Researcher: The target is ubiquitin-related modifier 1, from saccharomyceta: MSLPVKLEFLTNSCKSGGLDVIFGGERYHKISLESNTDGSPVKLRDLIKYIVDNMIKDEKDINVFLENGTIRPGILTLINDTDWELEGEEEYELEAGDVIAFTSTLHGG

The starting antibody Fv is: VH: EVQLLESGPGLVKPSQTLSLTCTVSGGSDDRYEINLSWIRQHPGKGLEWIGYIFHGETTYYNPSLKSRVAMSVDTSKNQFSLTLSSVTAADTAVYYCAREVLIYLPEIIWGQGTLVTVSS VL: DIQMTQSPSSLSASVGDRVTIACRASQSVSGWLNWYQQKPGKAPKLLIYAASSLQSGVPSRFSGSGSGTDFTLTISSVRPEDFATYFCQQDASSSWTFGQGTKVDIK

The predicted pose of the binder on its target:
Amino acid sequence: MSLPVKLEFLTNSCKSGGLDVIFGGERYHKISLESNTDGSPVKLRDLIKYIVDNMIKDEKDINVFLENGTIRPGILTLINDTDWELEGEEEYELEAGDVIAFTSTLHGG
Amino acid sequence: EVQLLESGPGLVKPSQTLSLTCTVSGGSDDRYEINLSWIRQHPGKGLEWIGYIFHGETTYYNPSLKSRVAMSVDTSKNQFSLTLSSVTAADTAVYYCAREVLIYLPEIIWGQGTLVTVSS
Amino acid sequence: DIQMTQSPSSLSASVGDRVTIACRASQSVSGWLNWYQQKPGKAPKLLIYAASSLQSGVPSRFSGSGSGTDFTLTISSVRPEDFATYFCQQDASSSWTFGQGTKVDIK
């Protein structure tokens, strides 16, 4: 069973060159996540893996998105407009129609 | 090249059920996520979304129409269908089907549309 | 439902003019905003998706901008083939809604 999810790759800077750059300049994406083969819930960690494996085109850009195997600390991660820390971070169980936003906050712009 | 064609009766009497079929021809790639949508356009007015079938499995309907609408897919015939029950003159419109590919660069192809008139 | 309101409802322009069409959402749609062109007797054609991304095959004189509730479609130098009605549409929610349309007449 496929799970529809919307992704946003944004920046808090008025300058160009935010997270959307590593995704070909496309800020907004509709994707479908496949159910886990063992029947376990599809989690935010599965989404992060999907993004890295399928959406980051240049391997050197992975470090723009990940640090130490997880989302870089300078990226604000929102689940339906709520900080992911309040929703269980990587253990959050995704629901159909969820909106996951990643906003870069690292530059002084 | 993908093409969509709507078919069904052009005239339906009030209180009857409107039935339309969209036939999809050309390159169908079953590896991509597909939305199959119905949209209508009332005479001299704007567009109203009726619903879509996400990935051939899950239906989403316009809340204002949800109680009267049903959609289905027949993959063996490359067709998807709309039924709208208990029609009135307010359901008179040009009905379009559309096919949206959901990969990160979305594309959407619309059919040519078919006029359905609800009249006594 | 998210209401989409376009302005103006119609306009006339000469070839070469810059045309702008506004679209306002009743609540934030973030960047989930599309623009369509519809010519008489034809189905709508997608021009702009994700507020500002130009669909393949669409001339570069078309551009979109905005985020949240306020969006603009711009035609930098209008051509005779741009006579059409233009619609904005949000797909931020699972229930799509369209603006009422803006008719552009070319003189």

Modeller: Every structure and outcome here is computed, and none comes from measurement.

Researcher: Numbering sequentially along each chain, with H: for heavy, L: for light and no prefix for the target, what do H:E100D and L:Y49Q do?

Modeller: They are predicted to diminish binding. An acid in CDR-H3 shortens and a framework ring becomes an amide. Neither this variant nor the start docks reliably, so contacts cannot explain the loss.

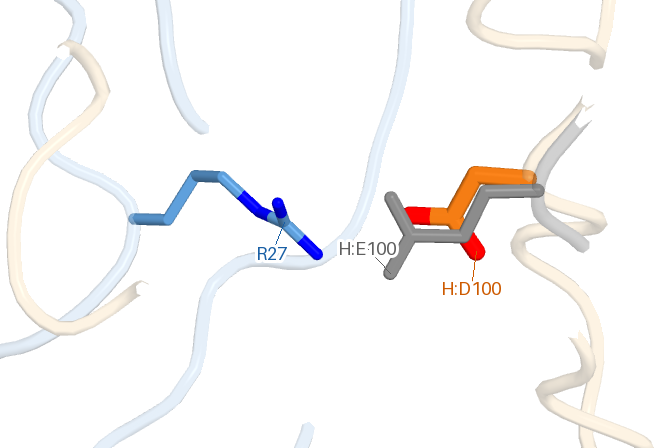
H:E100D near target R27, old binder overlaid on the new pose, with the old side chain gray, the new orange and target residues blue. These views use one predicted model apiece and draw its polar contacts as dashes; a bond that most other predictions lack is treated as absent in the text.

Researcher: What about H:F54Y with L:W32K?

Modeller: That variant is predicted to bind more weakly than the start. CDR-H2 gains a hydroxyl and CDR-L1 trades an indole for a flexible cation, with no dependable placement to interpret.

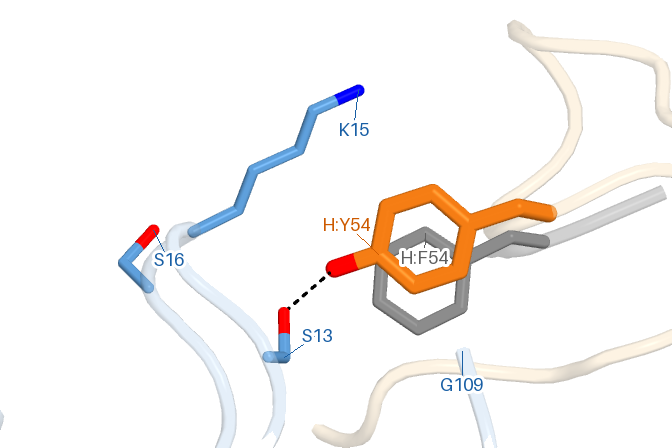
Overlay of H:F54Y near target S13, K15, S16 and G109.

Researcher: And H:H55D with H:E107G?

Modeller: The calculation disfavors them. An acid enters CDR-H2 and another leaves CDR-H3, but where the antibody sits remains uncertain.

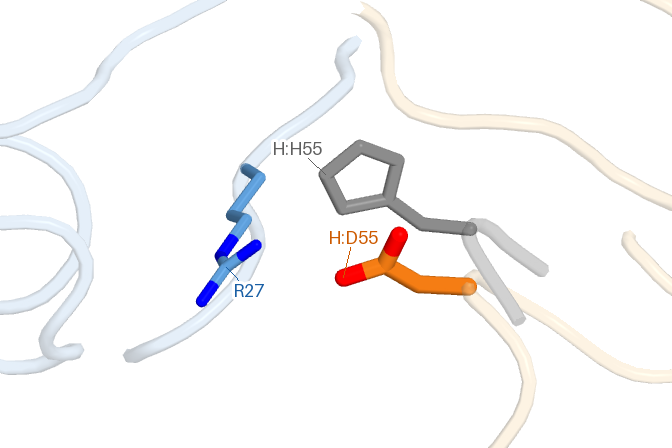
Overlay of H:H55D near target R27.

Researcher: How do H:Y60D and L:Y49R fare?

Modeller: They are computed to be unfavorable. Tyrosines in CDR-H2 and the light framework become charged, again without trustworthy contacts to supply a reason.

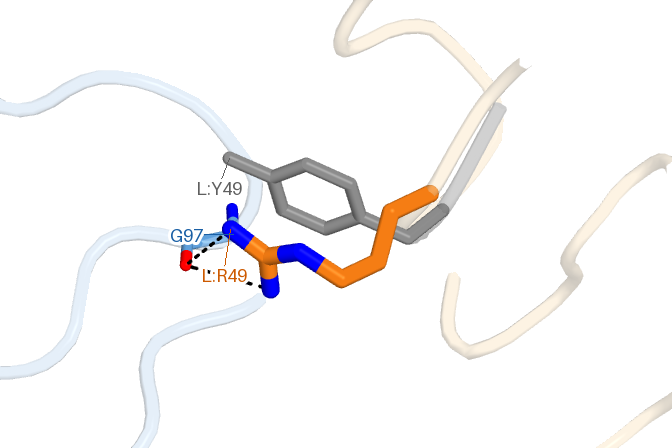
Overlay of L:Y49R near target G97.

Researcher: What happens with L:A50F and L:D91Y?

Modeller: Binding is predicted to diminish, so the start remains the current lead. Adding rings to CDR-L2 and CDR-L3 leaves the docking unresolved.

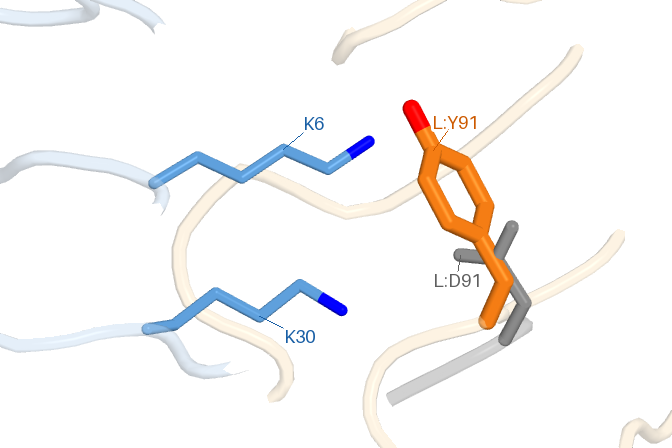
Overlay of L:D91Y near target K6 and K30.

Researcher: And H:H55D paired with L:A92R?

Modeller: This variant is predicted to bind far more tightly and becomes the current lead. A well-defined complex now appears. In CDR-L3, L:R92 forms salt bridges with target E8 and D81 and rests against V99, while H:D55 in CDR-H2 hydrogen-bonds to S2. Arginine has the reach and charge that alanine lacks, so it plausibly anchors the antibody at those acids. H:H55D gave no such gain alongside H:E107G, but neither mutation is tested alone.

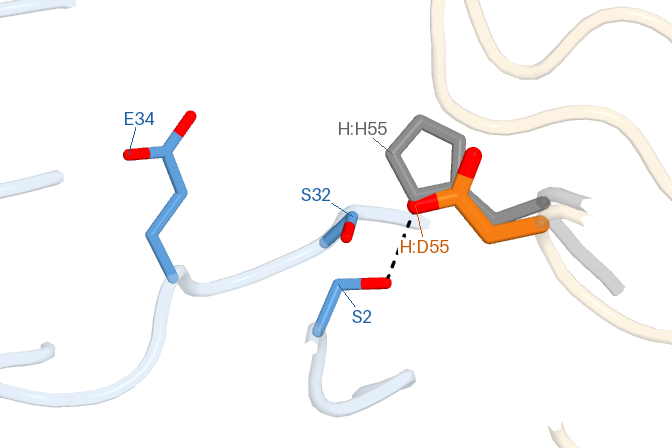
H:H55D with target S2, S32 and E34.

Researcher: From there, what do H:Y104W and L:S30F do?

Modeller: They are strongly disfavored by the calculation. In the current lead, H:Y104 of CDR-H3 lies against target K57, and L:S30 of CDR-L1 hydrogen-bonds to E8 and Y28. Phenylalanine cannot make those bonds, and both replacements add bulk, either of which may explain why the variant no longer docks convincingly.

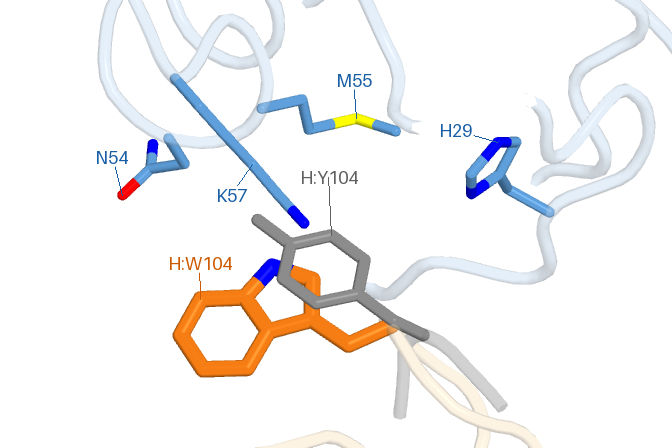
H:Y104W with target H29, N54, M55 and K57.

Researcher: What about L:W32F and L:R92I?

Modeller: The pair is predicted to bind more weakly. L:W32 in CDR-L1 spreads across target K6, E8, Y28, H29 and K30 and hydrogen-bonds to E8. The variant sits differently, with L:F32 against P4, V5, K6, K30 and I31, and L:I92 only grazing K30. Losing both the indole hydrogen bond and the arginine salt bridges probably releases the hold on E8 and D81.

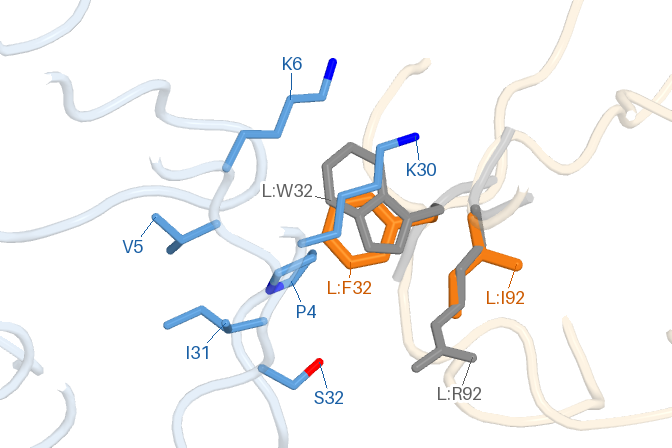
Overlay of L:W32F and L:R92I with target P4, V5, K6, K30, I31 and S32.

Researcher: How does H:Y60N with L:S94D compare?

Modeller: Predicted binding is about the same, and the current lead stays. Asparagine gives up the CDR-H2 tyrosine's contact with target P4, while L:D94 in CDR-L3 settles against G97, which serine only brushed. Elsewhere, H:E100 gains contact with K30 as L:D91 loses it, L:A50 leaves Y28, and H:E33 approaches the like-charged E34. These shifts may cancel.

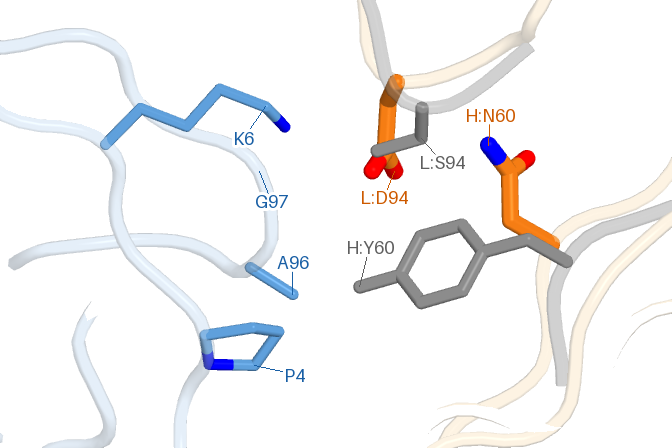
L:S94D and H:Y60N with target P4, K6, A96 and G97.

Researcher: And H:E33L with H:D55M?

Modeller: They are computed to be roughly neutral and are not kept. In CDR-H1, leucine meets target I31, whereas glutamate skimmed S32. Methionine replaces the hydrogen bond to S2 with packing, which suggests that bond is replaceable.

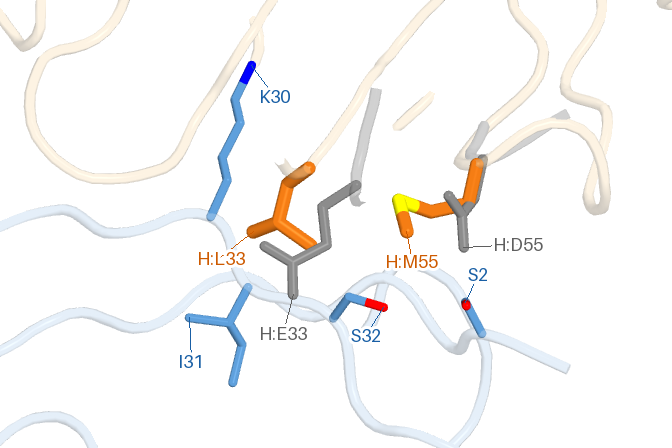
H:D55M and H:E33L with target S2, K30, I31 and S32.

Researcher: What comes of H:T58L and H:Y104Q?

Modeller: They are predicted to boost binding, and both enter the current lead. H:T58 in CDR-H2 hardly reached target S2, but leucine lies against M1 and P4, nonpolar partners suited to its branched hydrocarbon. H:Q104 loses the tyrosine's contact with K57, and H:Y60 leaves P4. The new hydrophobic packing may outweigh those losses, though its share is not isolated.

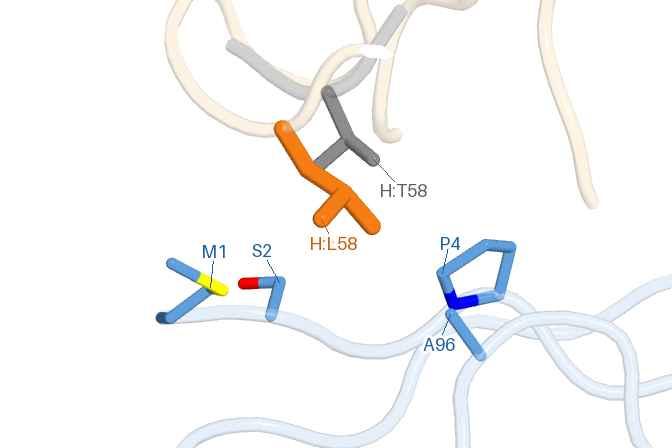
H:T58L with target M1, S2, P4 and A96.

Researcher: What do H:E33F and L:S30T do?

Modeller: The calculation favors them, so both are carried forward. H:F33 contacts target S32, as the glutamate does in the preceding lead, but carries no charge. L:T30 keeps the hydrogen bond to E8 and also presses against it, plausibly through its extra methyl. H:D55 gains packing with S2, and H:E100 with K30, so the benefit may be spread across the interface.

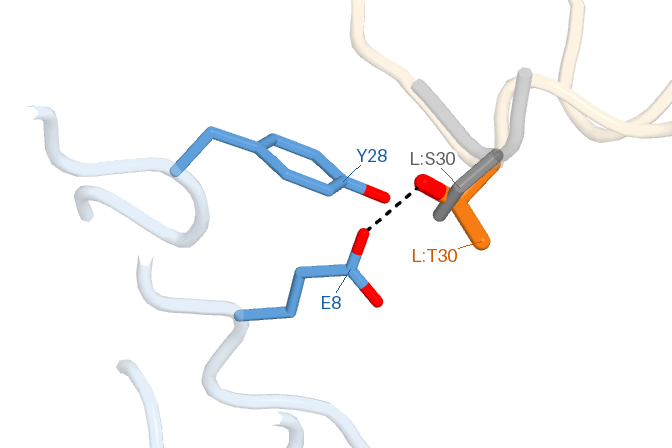
L:S30T with target E8 and Y28.

Researcher: How about H:F54Y with L:T30E?

Modeller: That variant is predicted to bind far more weakly, with no reliable docking. Glutamate replaces a hydroxyl bonded to target E8 with a charge likely to repel it. H:F54 in CDR-H2 fits against S2, P4 and S32, where an added hydroxyl could also be awkward.

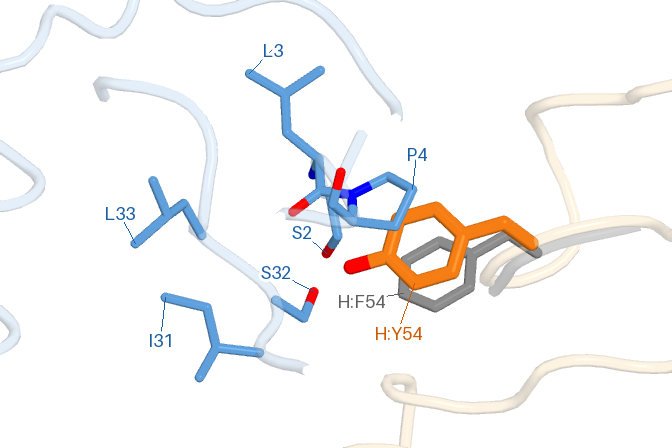
Overlay of H:F54Y with target S2, L3, P4, I31, S32 and L33.

Researcher: And H:L105N with L:S53G?

Modeller: Predicted binding hardly changes, and neither is kept. H:L105 in CDR-H3 only brushes target E26, as does asparagine, while glycine in CDR-L2 drops the serine's faint contact with the same residue. Both side chains appear peripheral.

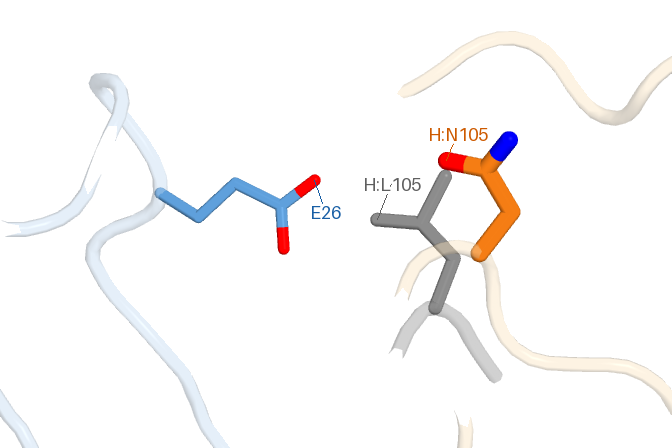
H:L105N with target E26.

Researcher: What about H:F54N with the reversion L:T30S?

Modeller: The combination is computed to be unfavorable. Asparagine exchanges the ring's packing against target S2, P4 and S32 for a hydrogen bond to the S2 backbone, and H:D55 loses its packing there. L:S30 hydrogen-bonds to E8 and Y28 but lacks threonine's close fit against E8. Reduced packing at either site could be responsible.

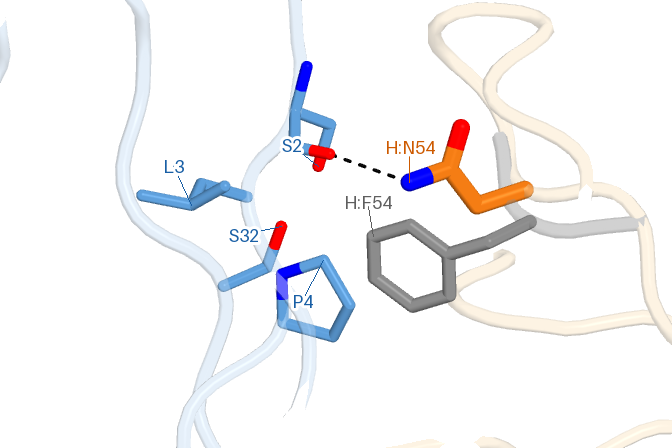
H:F54N with target S2, L3, P4 and S32.

Researcher: How do H:F33D and H:L105P fare?

Modeller: They are predicted to diminish binding sharply, and the antibody's placement becomes uncertain. Aspartate removes the ring lying on target S32. H:L105 has only a glancing contact with E26 to lose, but proline restricts the backbone and might reshape CDR-H3.

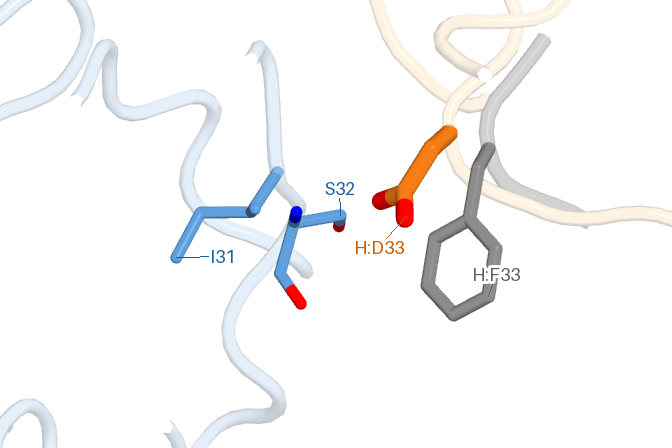
Overlay of H:F33D with target I31 and S32.

Researcher: And H:F33D together with H:F54N?

Modeller: This variant is predicted to bind about as tightly as the current lead, which stays. H:D33 loses steady contact with the target, H:N54 trades ring packing for the S2 backbone hydrogen bond, and H:D55 loses both its bond and its packing with S2. The contacts do not explain why this costs so little. Still, tolerance of this pair points toward H:L105P and L:T30S in the previous two losses, although effects need not be additive.

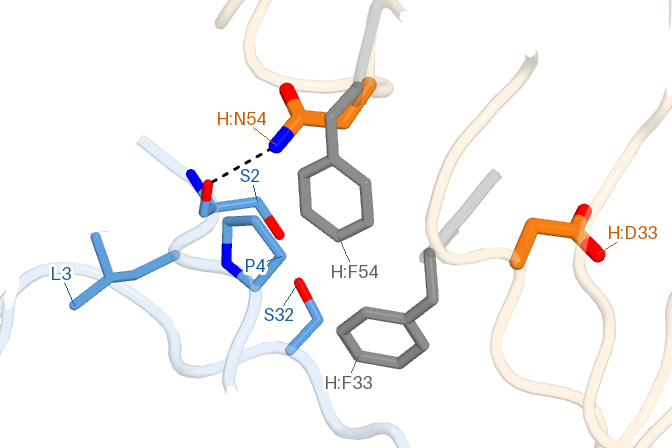
H:F54N and H:F33D with target S2, L3, P4 and S32.

Researcher: What do H:E100V and L:W32F do?

Modeller: They are computed to be highly unfavorable, leaving no well-defined complex. Valine cannot replace the salt bridge between H:E100 and target K30. Phenylalanine offers less surface than tryptophan to the patch of K6, E8, Y28, H29 and K30, and has no ring NH to donate to E8. Either loss could matter.

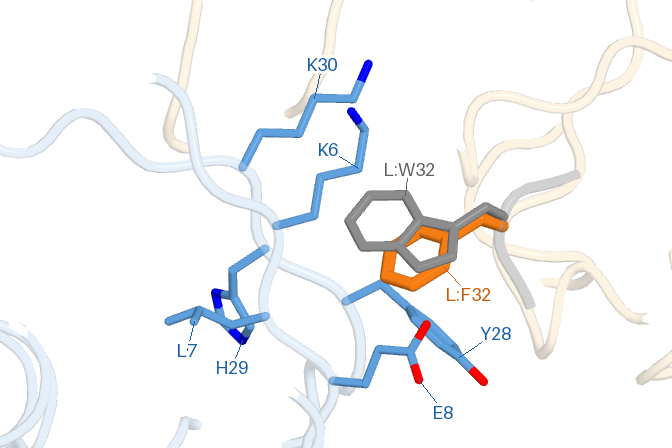
Overlay of L:W32F with target K6, L7, E8, Y28, H29 and K30.

Researcher: Which design comes out best overall?

Modeller: The current lead, carrying H:E33F, H:H55D, H:T58L, H:Y104Q, L:S30T and L:A92R, is predicted to bind far more tightly than the start, with a confidently modelled interface. Its sequence is: VH: EVQLLESGPGLVKPSQTLSLTCTVSGGSDDRYFINLSWIRQHPGKGLEWIGYIFDGELTYYNPSLKSRVAMSVDTSKNQFSLTLSSVTAADTAVYYCAREVLIQLPEIIWGQGTLVTVSS VL: DIQMTQSPSSLSASVGDRVTIACRASQSVTGWLNWYQQKPGKAPKLLIYAASSLQSGVPSRFSGSGSGTDFTLTISSVRPEDFATYFCQQDRSSSWTFGQGTKVDIK

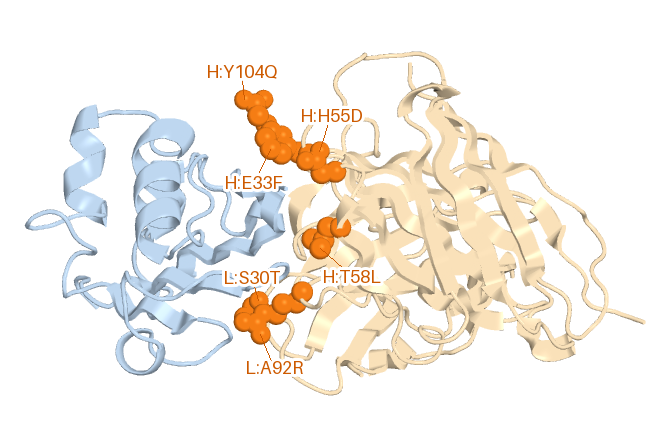
The whole final complex, with the target pale blue, the binder pale orange and side chains that differ from the start as orange spheres.

Researcher: What does this target want from a binder?

Modeller: The predictions favor matching the charges on and beside its strands, though paired mutations make each position's role an inference. Around target E8, they favor a long cation at L:R92 that also reaches D81, a broad hydrogen-bonding ring at L:W32, and a small hydroxyl-bearing side chain at L:T30. The neighboring L:G31 backbone bonds to Y28. Target K30 is met by acids at H:E100 and L:D91, with H:L102 packed alongside.

At the target's N-terminus, the predictions favor a hydrophobic H:L58 against M1 and P4. H:F33, H:F54 and H:D55 cover S2, P4 and S32 between them, but accept other side chains in some combinations.

The changes to avoid, each computed to be unfavorable within a pair, are a bulky ring or acid replacing L:T30, a smaller ring replacing L:W32, nonpolar replacements for L:R92 or H:E100, tyrosine replacing H:F54, and proline replacing H:L105.